Researcher: A phenylalanine sits in a target loop between a glycine and an alanine, and several of our nanobody's side chains gather around it. The target is an NADPH-dependent FMN reductase from Tessaracoccus.

Its sequence is MALKLIVTSTRDSRVGDAIAQRIAPAIAEGAGREVEVLDLVDVNLPLSLEPQMPSLGNYQHATTKAWAETVASADGFVFLTPEYNGFFTAAAKNAVDTVYAEWGGKPAAIVGYGFAGANRAVPMLAQLLTNVNLEVAESSVQMPFGEALGEEGLDIDALVAPHIDALRALGAQLA

The starting nanobody is QVQLQESGGGLVQAGGSLRLSCAASGNTYSIDSLGWYRQAPGKEREFVAAIDRGGSTTYADSVKGRFTISRDNAKNTVYLQMNSLKPEDTAVYYCASDLTKYWGQGTQVTVSS

Structure prediction before any mutation:
């Protein structure tokens, strides 16, 4: 069974998809299992139109049911988030809000990035994930841009390299 | 497209102060964070400070306690208040966005001893 690495940034000029490609191998190595990248751009969830609270488990819409199946199929999660307005992304919030029971009892971890490594978004997302009964790892990985950001853009290898050991350790927490 | 324009640089004596501005224009809906980098002659560009739209700040160790970053969201402008300036702070200061490809033209800060 596989872990899902969820790319939560969705804007046109995002870097989260490239970051996911670089961190997934380290997480997989640490966990001793496959990590599948799950990009919320591709999932393309609408804002939920469910008539009942997700905790009741009575999903009516095909998009909700498909997302529920995807979440249920995962053994654990890594959420990859930038920081927008001091918080995690709207897409991450929507993805978590769309289903409920399918999250419960599974391990989760968070990787944040940005000028400050998403230092406010990461703890806020951890609270959200705990509220849906995910077992959130005690530590996260936070990757500040630092000198990885240059004239030609963000150097993904330079961004990730200082954190490889932490990413392996994060993967081990999800084993 | 986003444009970043720095201003406020100049010549100042050691111990003095300057305030830099970075005004963002264009499609700024996508910008959450703006940051300052600097590059001294013959050195690599280094991070100075950053602030996000909600006001969370980060500083390089070399400037903590002396520099303060702030923002005016209504003007899409970020400010860098630089106090207790040292000759080592002499550099071109660049504004960058979290969109990672937008940089300003730079503003020169020169601190004389």
């Amino acid at each position: 069974m596989a872990l899902k690495l969820i790319v939560t940034s969705t804007r046109d000029s995002r870097v989260g998809d490239a970051i996911a490609q670089r961190i997934a191998p380290a997480i997989a190595e640490g966990a001793g299992r496959e990590v599948e990248v799950l990009d919320l751009v591709d999932v393309n969830l609408p804002l939920s139109l469910e008539p009942q609270m997700p905790s009741l488990g009575n999903y009516q819409h095909a998009t909700t049911k498909a997302w529920a199946e995807t979440v249920a199929s995962a053994d654990g999660f890594v959420f990859l988030t930038p920081e927008y307005n001091g918080f995690f992304t709207a897409a991450a919030k929507n993805a978590v809000d769309t289903v409920y029971a399918e999250w419960g009892g599974k391990p989760a971890a968070i990787v944040g990035y940005g000028f400050a490594g998403a230092n406010r978004a990461v703890p806020m997302l951890a609270q959200l994930l705990t509220n849906v009964n995910l077992e959130v790892a005690e530590s996260s990985v936070q990757m500040p841009f630092g000198e990885a950001l240059g004239e030609e853009g963000l150097d993904i290898d330079a961004l990730v390299a200082p954190h490889i050991d932490a990413l392996r350790a994060l993967g081990a927490q999800l084993a | 497209q986003v444009q970043l324009q720095e201003s406020g640089g100049g010549l100042v004596q050691a111990g003095g102060s300057l305030r830099l501005s970075c005004a963002a224009s264009g499609n700024t809906y996508s910008i959450d964070s703006l940051g300052w980098y600097r590059q001294a002659p013959g050195k690599e560009r280094e991070f100075v400070a950053a602030i996000d739209r909600g006001g969370s700040t980060t500083y390089a160790d070399s400037v903590k306690g002396r520099f303060t970053i702030s923002r005016d969201n209504a003007k899409n402008t970020v400010y860098l208040q630089m106090n207790s300036l040292k000759p080592e702070d002499t550099a071109v200061y660049y504004c960058a966005s979290d969109l990672t490809k937008y940089w300003g033209q730079g503003t020169q800060v020169t601190v004389s001893s």

Modeller: That is target F115, contacted by binder S33, Y37, A50 and D98. Numbering runs sequentially along each chain, not by an antibody scheme. All structures and binding outcomes here are predicted rather than measured.

Researcher: Each variant is compared with the parent sequence, the best so far. What about G54P in CDR2? The glycine's backbone hydrogen-bonds to target R120.

Modeller: It is predicted to destabilize the complex, and no reliable pose emerges. Proline restricts the backbone and may distort the turn that reaches R120.

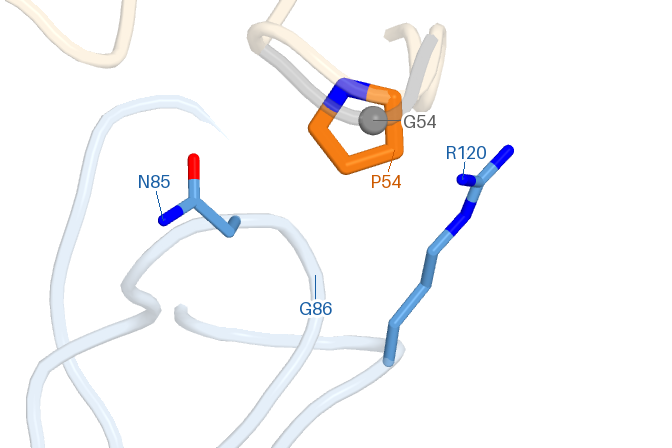
G54P near target N85, G86 and R120, with the old side chain gray, the new one orange and target residues blue. In every panel, a dashed line is a polar contact in that particular model; a bond that most other predictions lack is treated as absent in the text.

Researcher: And T58D, also in CDR2, where threonine rests against target A116?

Modeller: That is expected to hurt, leaving the pose uncertain. A carboxylate is probably a poor partner for alanine's methyl group.

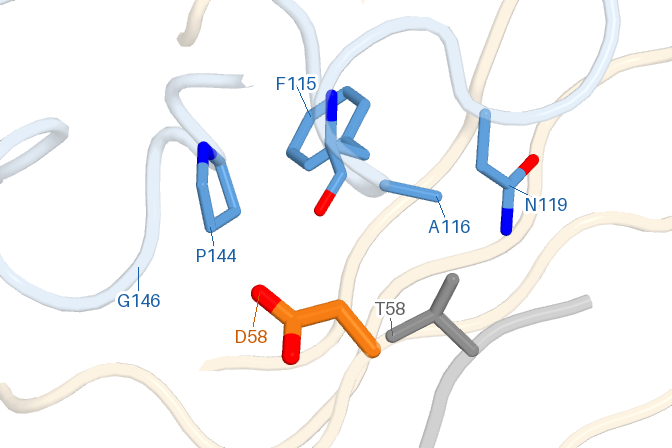
T58D with target F115, A116 and N119.

Researcher: Nearby S56 hydrogen-bonds to target N119 and R120. What does S56D do?

Modeller: Predicted binding is about the same, so the parent sequence stays. The pose shifts: D56 forms a salt bridge with R120 but approaches negatively charged target E83, and binder S30 and D32 lose contacts. Gains and losses may cancel.

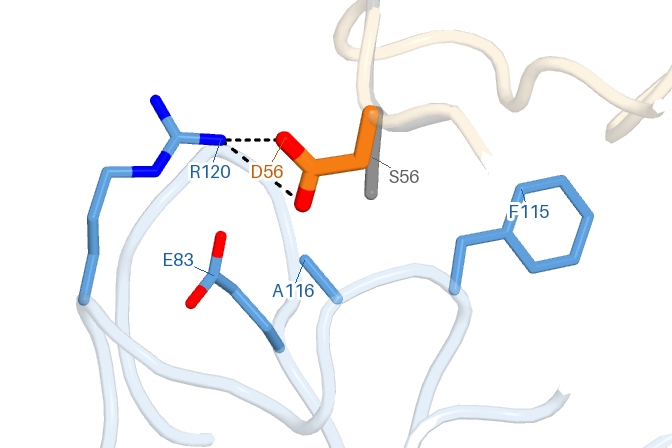
S56D with target E83, A116 and R120, the old binder laid onto the new pose.

Researcher: In CDR3, T100 lies against target F145, L149 and L154. How about T100I?

Modeller: The variant is predicted to bind worse, with no dependable placement. Isoleucine would seem to suit those hydrophobic neighbours, so the contacts don't explain this.

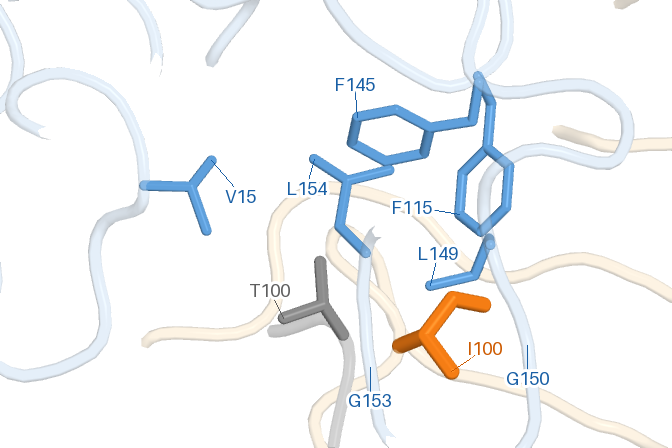
T100I near target F145, L149 and L154, the variant laid onto the earlier pose.

Researcher: Consider L34I/A50S/S97T. A50 sits against target F115, L34 grazes it, and S97 grazes both it and L149.

Modeller: Together they are predicted to destabilize the complex greatly, and the pose is unresolved. A hydroxyl or extra branching might disturb the fit around F115, but no single mutation can be blamed.

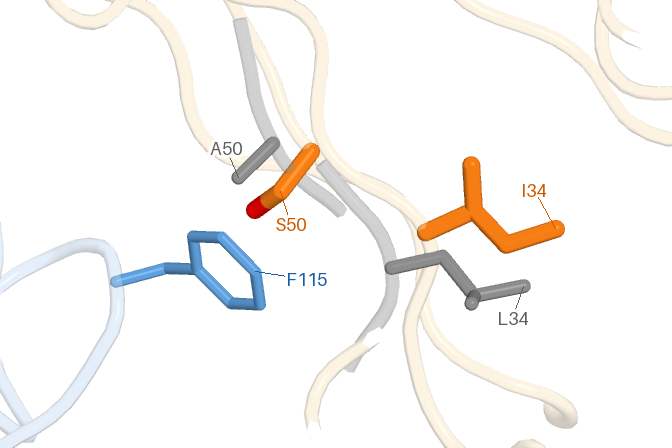
A50S and L34I beside target F115.

Researcher: What of L34Y/D52M/R53Y? L34 skims target F115, while in CDR2 D52 lies near the like charge of target E83 and R53 contacts N85.

Modeller: Expect that to hurt badly; the nanobody has no convincing placement. Any relief of repulsion may be outweighed by the added bulk.

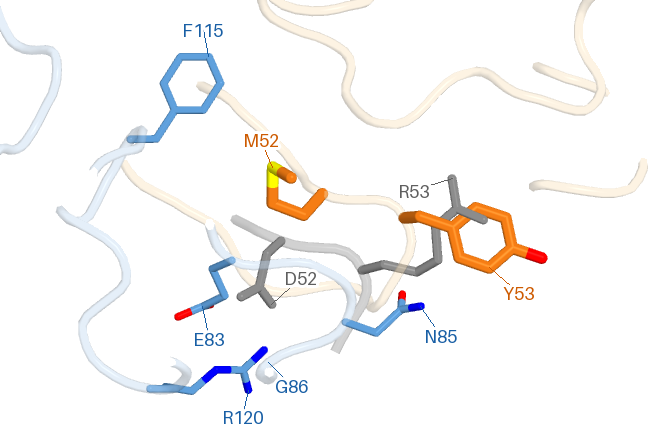
D52M and R53Y near target E83, N85 and R120.

Researcher: Then S33A/D98E/L99Y? S33 in CDR1 and D98 in CDR3 touch target F115, D98 also forms a salt bridge with R11, and L99 only brushes R11 and S13.

Modeller: This is predicted to stabilize the complex and becomes the parent sequence. A33 stays against F115. E98 gives up R11, hydrogen-bonds to F115's backbone and contacts G114 and F145. Y99 settles among target P82, Y84, Y113, G114 and F145, hydrogen-bonding to the backbones of E83 and Y113. CDR3 plausibly fits more closely, though the mutations share the credit.

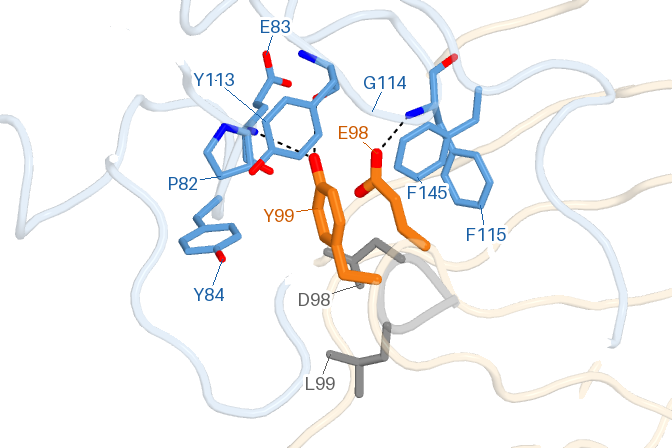
L99Y and D98E among target Y84, Y113, F115 and F145.

Researcher: On that parent sequence, what about T58Y, replacing the threonine against target A116?

Modeller: It is predicted to bind worse. Y58 still touches A116, but binder D52 loses a salt bridge that the parent makes with target R120, and Y99 loses its bond to E83. The ring may nudge the interface out of register.

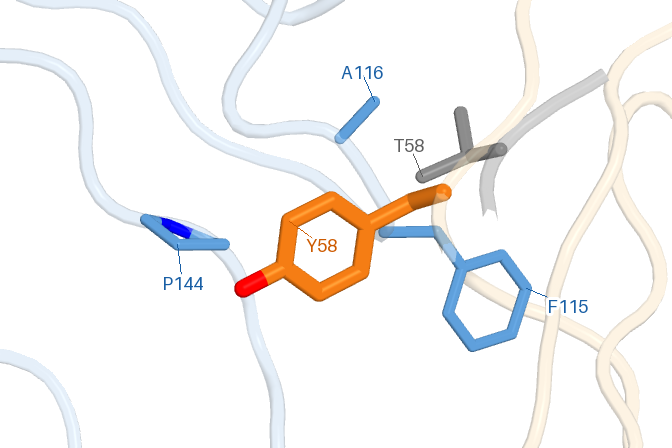
T58Y with target F115, A116 and P144.

Researcher: Take L34F/S56D/Y99I. L34 grazes target F115, S56 bonds to R120, and Y99 nestles between Y84 and F145.

Modeller: A large destabilization is predicted, without a credible pose. S56D was neutral in the starting design, so suspicion leans toward the lost tyrosine or the bulkier F34.

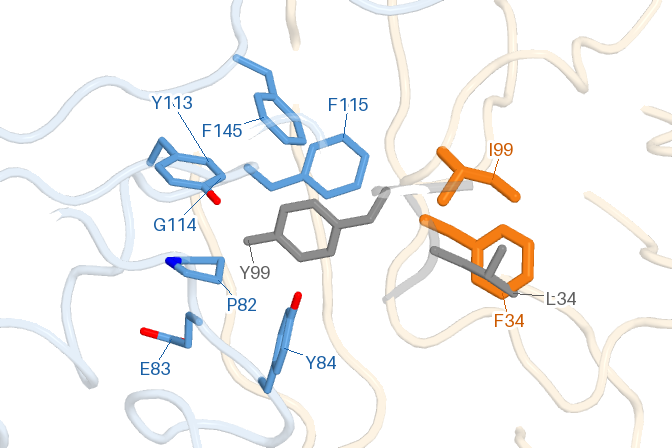
Y99I and L34F near target Y84, Y113, F115 and F145.

Researcher: And K101G in CDR3, where lysine leans on target G153?

Modeller: That is expected to hurt considerably. G101 makes no lasting contact, and framework F47 loses its backbone hydrogen bond to target E147. Glycine might loosen CDR3 in this background.

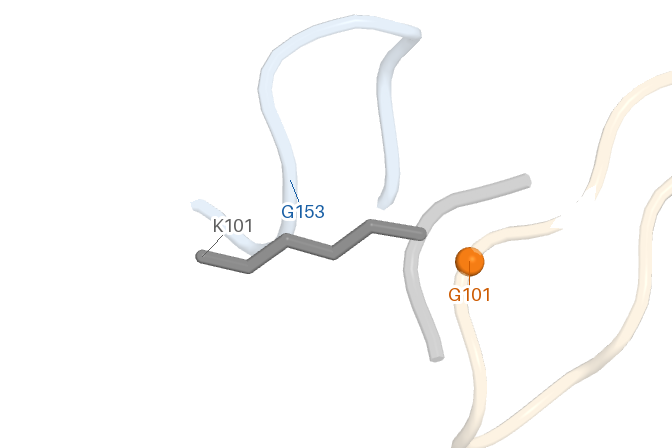
K101G beside target G153.

Researcher: How about T58S, again at the contact with target A116?

Modeller: The prediction is weaker binding. Serine only skims A116 and N119, and the binder's F47 and D52 lose their links to E147 and R120. Threonine's methyl group probably helps seat this edge.

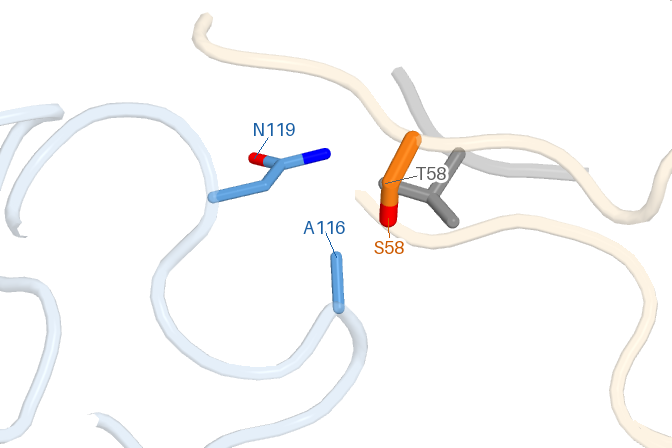
T58S with target A116 and N119.

Researcher: What happens with S56Y/T58Y/K101G? The old residues touch target R120, A116 and G153, respectively.

Modeller: This variant is predicted to bind far better and is the new parent sequence. Y56 lies along R120 and hydrogen-bonds to N119, Y58 covers F115 and A116, and G101 has no stable partner. T58Y and K101G each hurt alone, so context matters. The tyrosines may form a joint aromatic surface, but S56Y is not isolated.

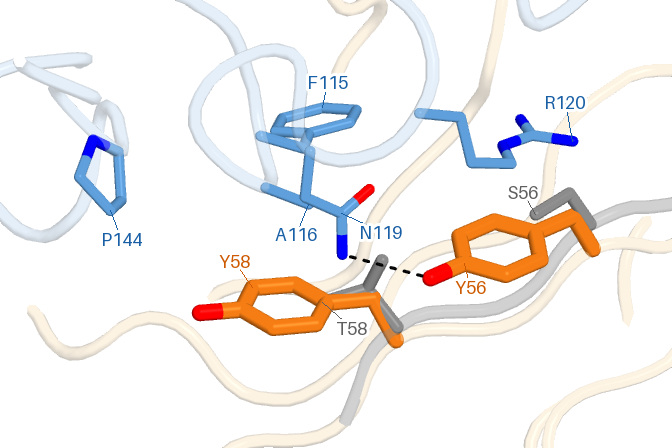
T58Y and S56Y with target F115, A116, N119 and R120.

Researcher: From there, D52L/Y58R/S97D? D52 pairs with target R120 near E83, Y58 covers F115 and A116, and S97 brushes F115 and L149.

Modeller: They are predicted to destabilize the complex severely, leaving no trustworthy pose. Losing the salt bridge and putting charges beside hydrophobic residues could both contribute.

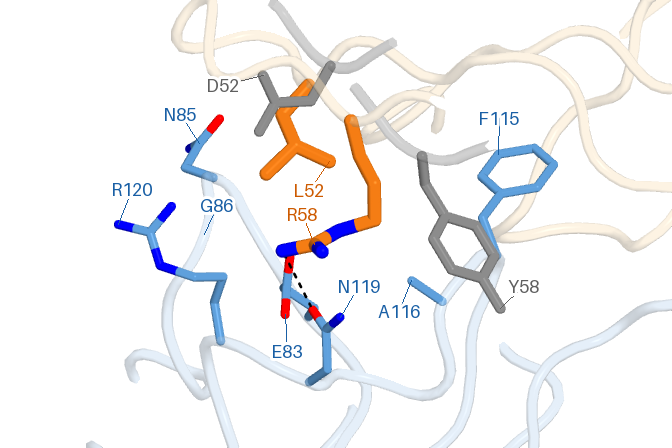
Y58R and D52L near target E83, F115, A116 and R120.

Researcher: And Y58L/S97T/Y99I? Y58 rests on target F115 and A116, S97 skims F115 and L149, and Y99 reaches Y84, Y113 and F145.

Modeller: Much worse binding is predicted. L58 keeps only A116, T97 remains marginal, and I99 just grazes target R11 and S13. The aliphatic side chains seem unable to cover what the rings did.

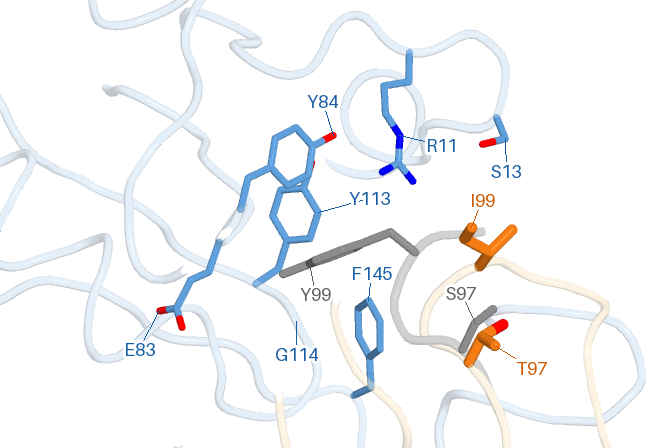
Y99I and S97T with target R11, S13, Y113 and F145.

Researcher: What about D32N/Y58I/Y99Q? D32 in CDR1 brushes target R11, Y58 meets F115 and A116, and Y99 lies between Y84 and F145.

Modeller: That is expected to hurt greatly. N32 skims target E83 and N85, and I58 keeps both partners, but Q99 retreats toward R11 and S13. The vacated tyrosine site is a likely, unproven cause.

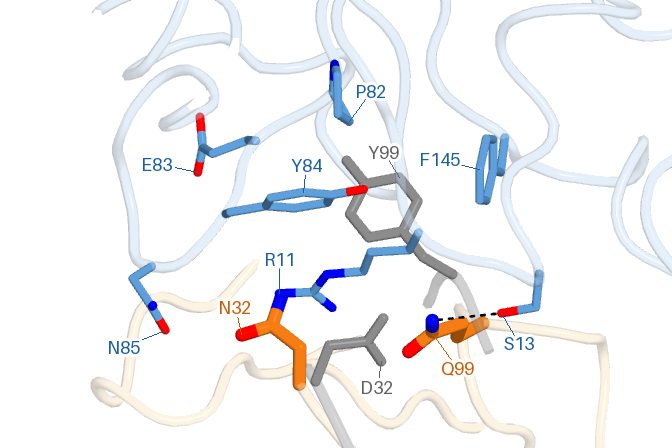
Y99Q and D32N with target R11, S13, E83 and N85.

Researcher: Consider D52Q/E98V/Y99I. D52 pairs with target R120, E98 bonds to F115's backbone, and Y99 contacts Y113 and F145.

Modeller: Predicted binding is far worse, and the pose becomes indeterminate. Removing a salt bridge, a hydrogen-bonding side chain and a ring together presumably leaves too little support.

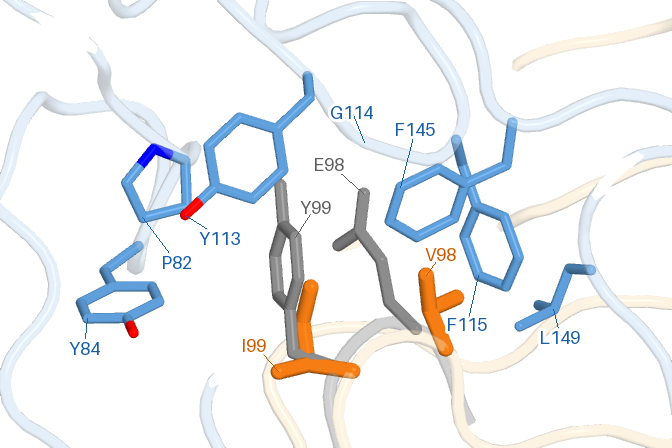
Y99I and E98V near target Y113, F115 and F145, the variant laid onto the earlier pose.

Researcher: In this parent sequence, T100 only grazes target S13. What does T100G do?

Modeller: It is expected to help, and is carried forward. G100 has no persistent contact, but binder F47 regains its bond to target E147, Y56 rests against N119, and Y58 reaches P144. Y99 gives up P82, E83 and Y84. A more flexible CDR3 may let the rest settle.

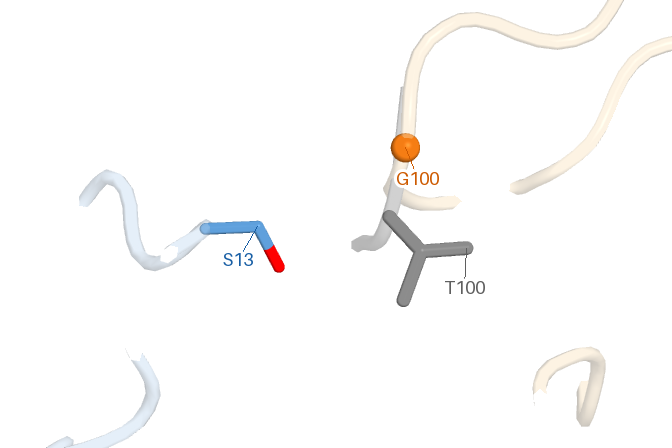
T100G beside target S13.

Researcher: And E98D? The glutamate bonds to target F115's backbone and touches F115 and F145.

Modeller: It is predicted to destabilize the complex. D98 still touches F115 but loses the hydrogen bond and F145. The charge is unchanged, so reach probably matters.

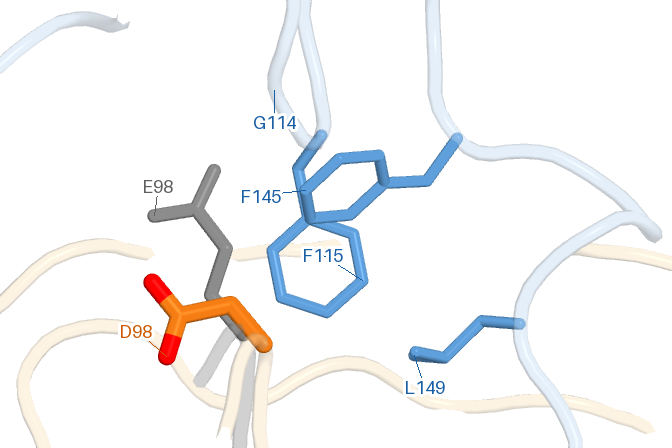
E98D with target G114, F115 and F145.

Researcher: Which design comes out best, and what does this target want?

Modeller: The best carries S33A/S56Y/T58Y/D98E/L99Y/T100G/K101G. It has a confidently modelled interface and is predicted to bind far better than the start.

Its sequence is QVQLQESGGGLVQAGGSLRLSCAASGNTYSIDALGWYRQAPGKEREFVAAIDRGGYTYYADSVKGRFTISRDNAKNTVYLQMNSLKPEDTAVYYCASEYGGYWGQGTQVTVSS

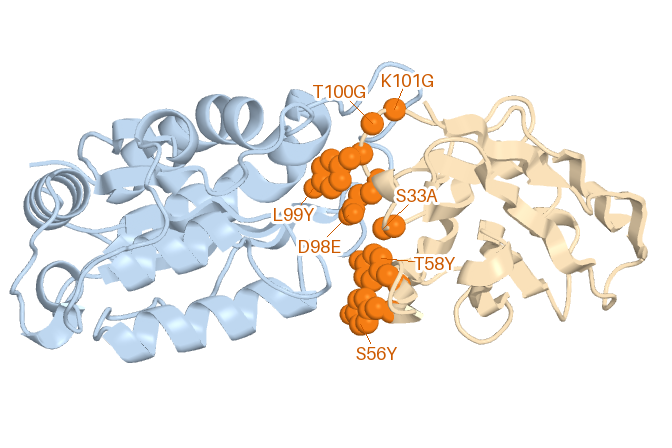
The whole final complex, target pale blue and binder pale orange, with side chains that differ from the start as orange spheres.

Modeller: The predictions favor surrounding target F115 with small A33 and A50 and aromatic Y37, F47 and Y58. Binder Y56 and D52 engage target R120, while framework Y37, R45, F47 and W103 hold the target loop from G146 to E151.

In CDR3 they favor glutamate at 98, long enough to reach F115's backbone, and tyrosine at 99 against target F145, although that tyrosine is only ever changed alongside other residues. Glycine suits 100 once the tyrosines are present, while Y58 and G101 are favored only in combination with Y56.

They disfavor proline at 54, charge at 58, a shorter acid at 98 and, in the starting design, isoleucine at 100. Every variant replacing L34, D52, S97 or Y99 is also predicted to bind much worse, though none isolates those positions.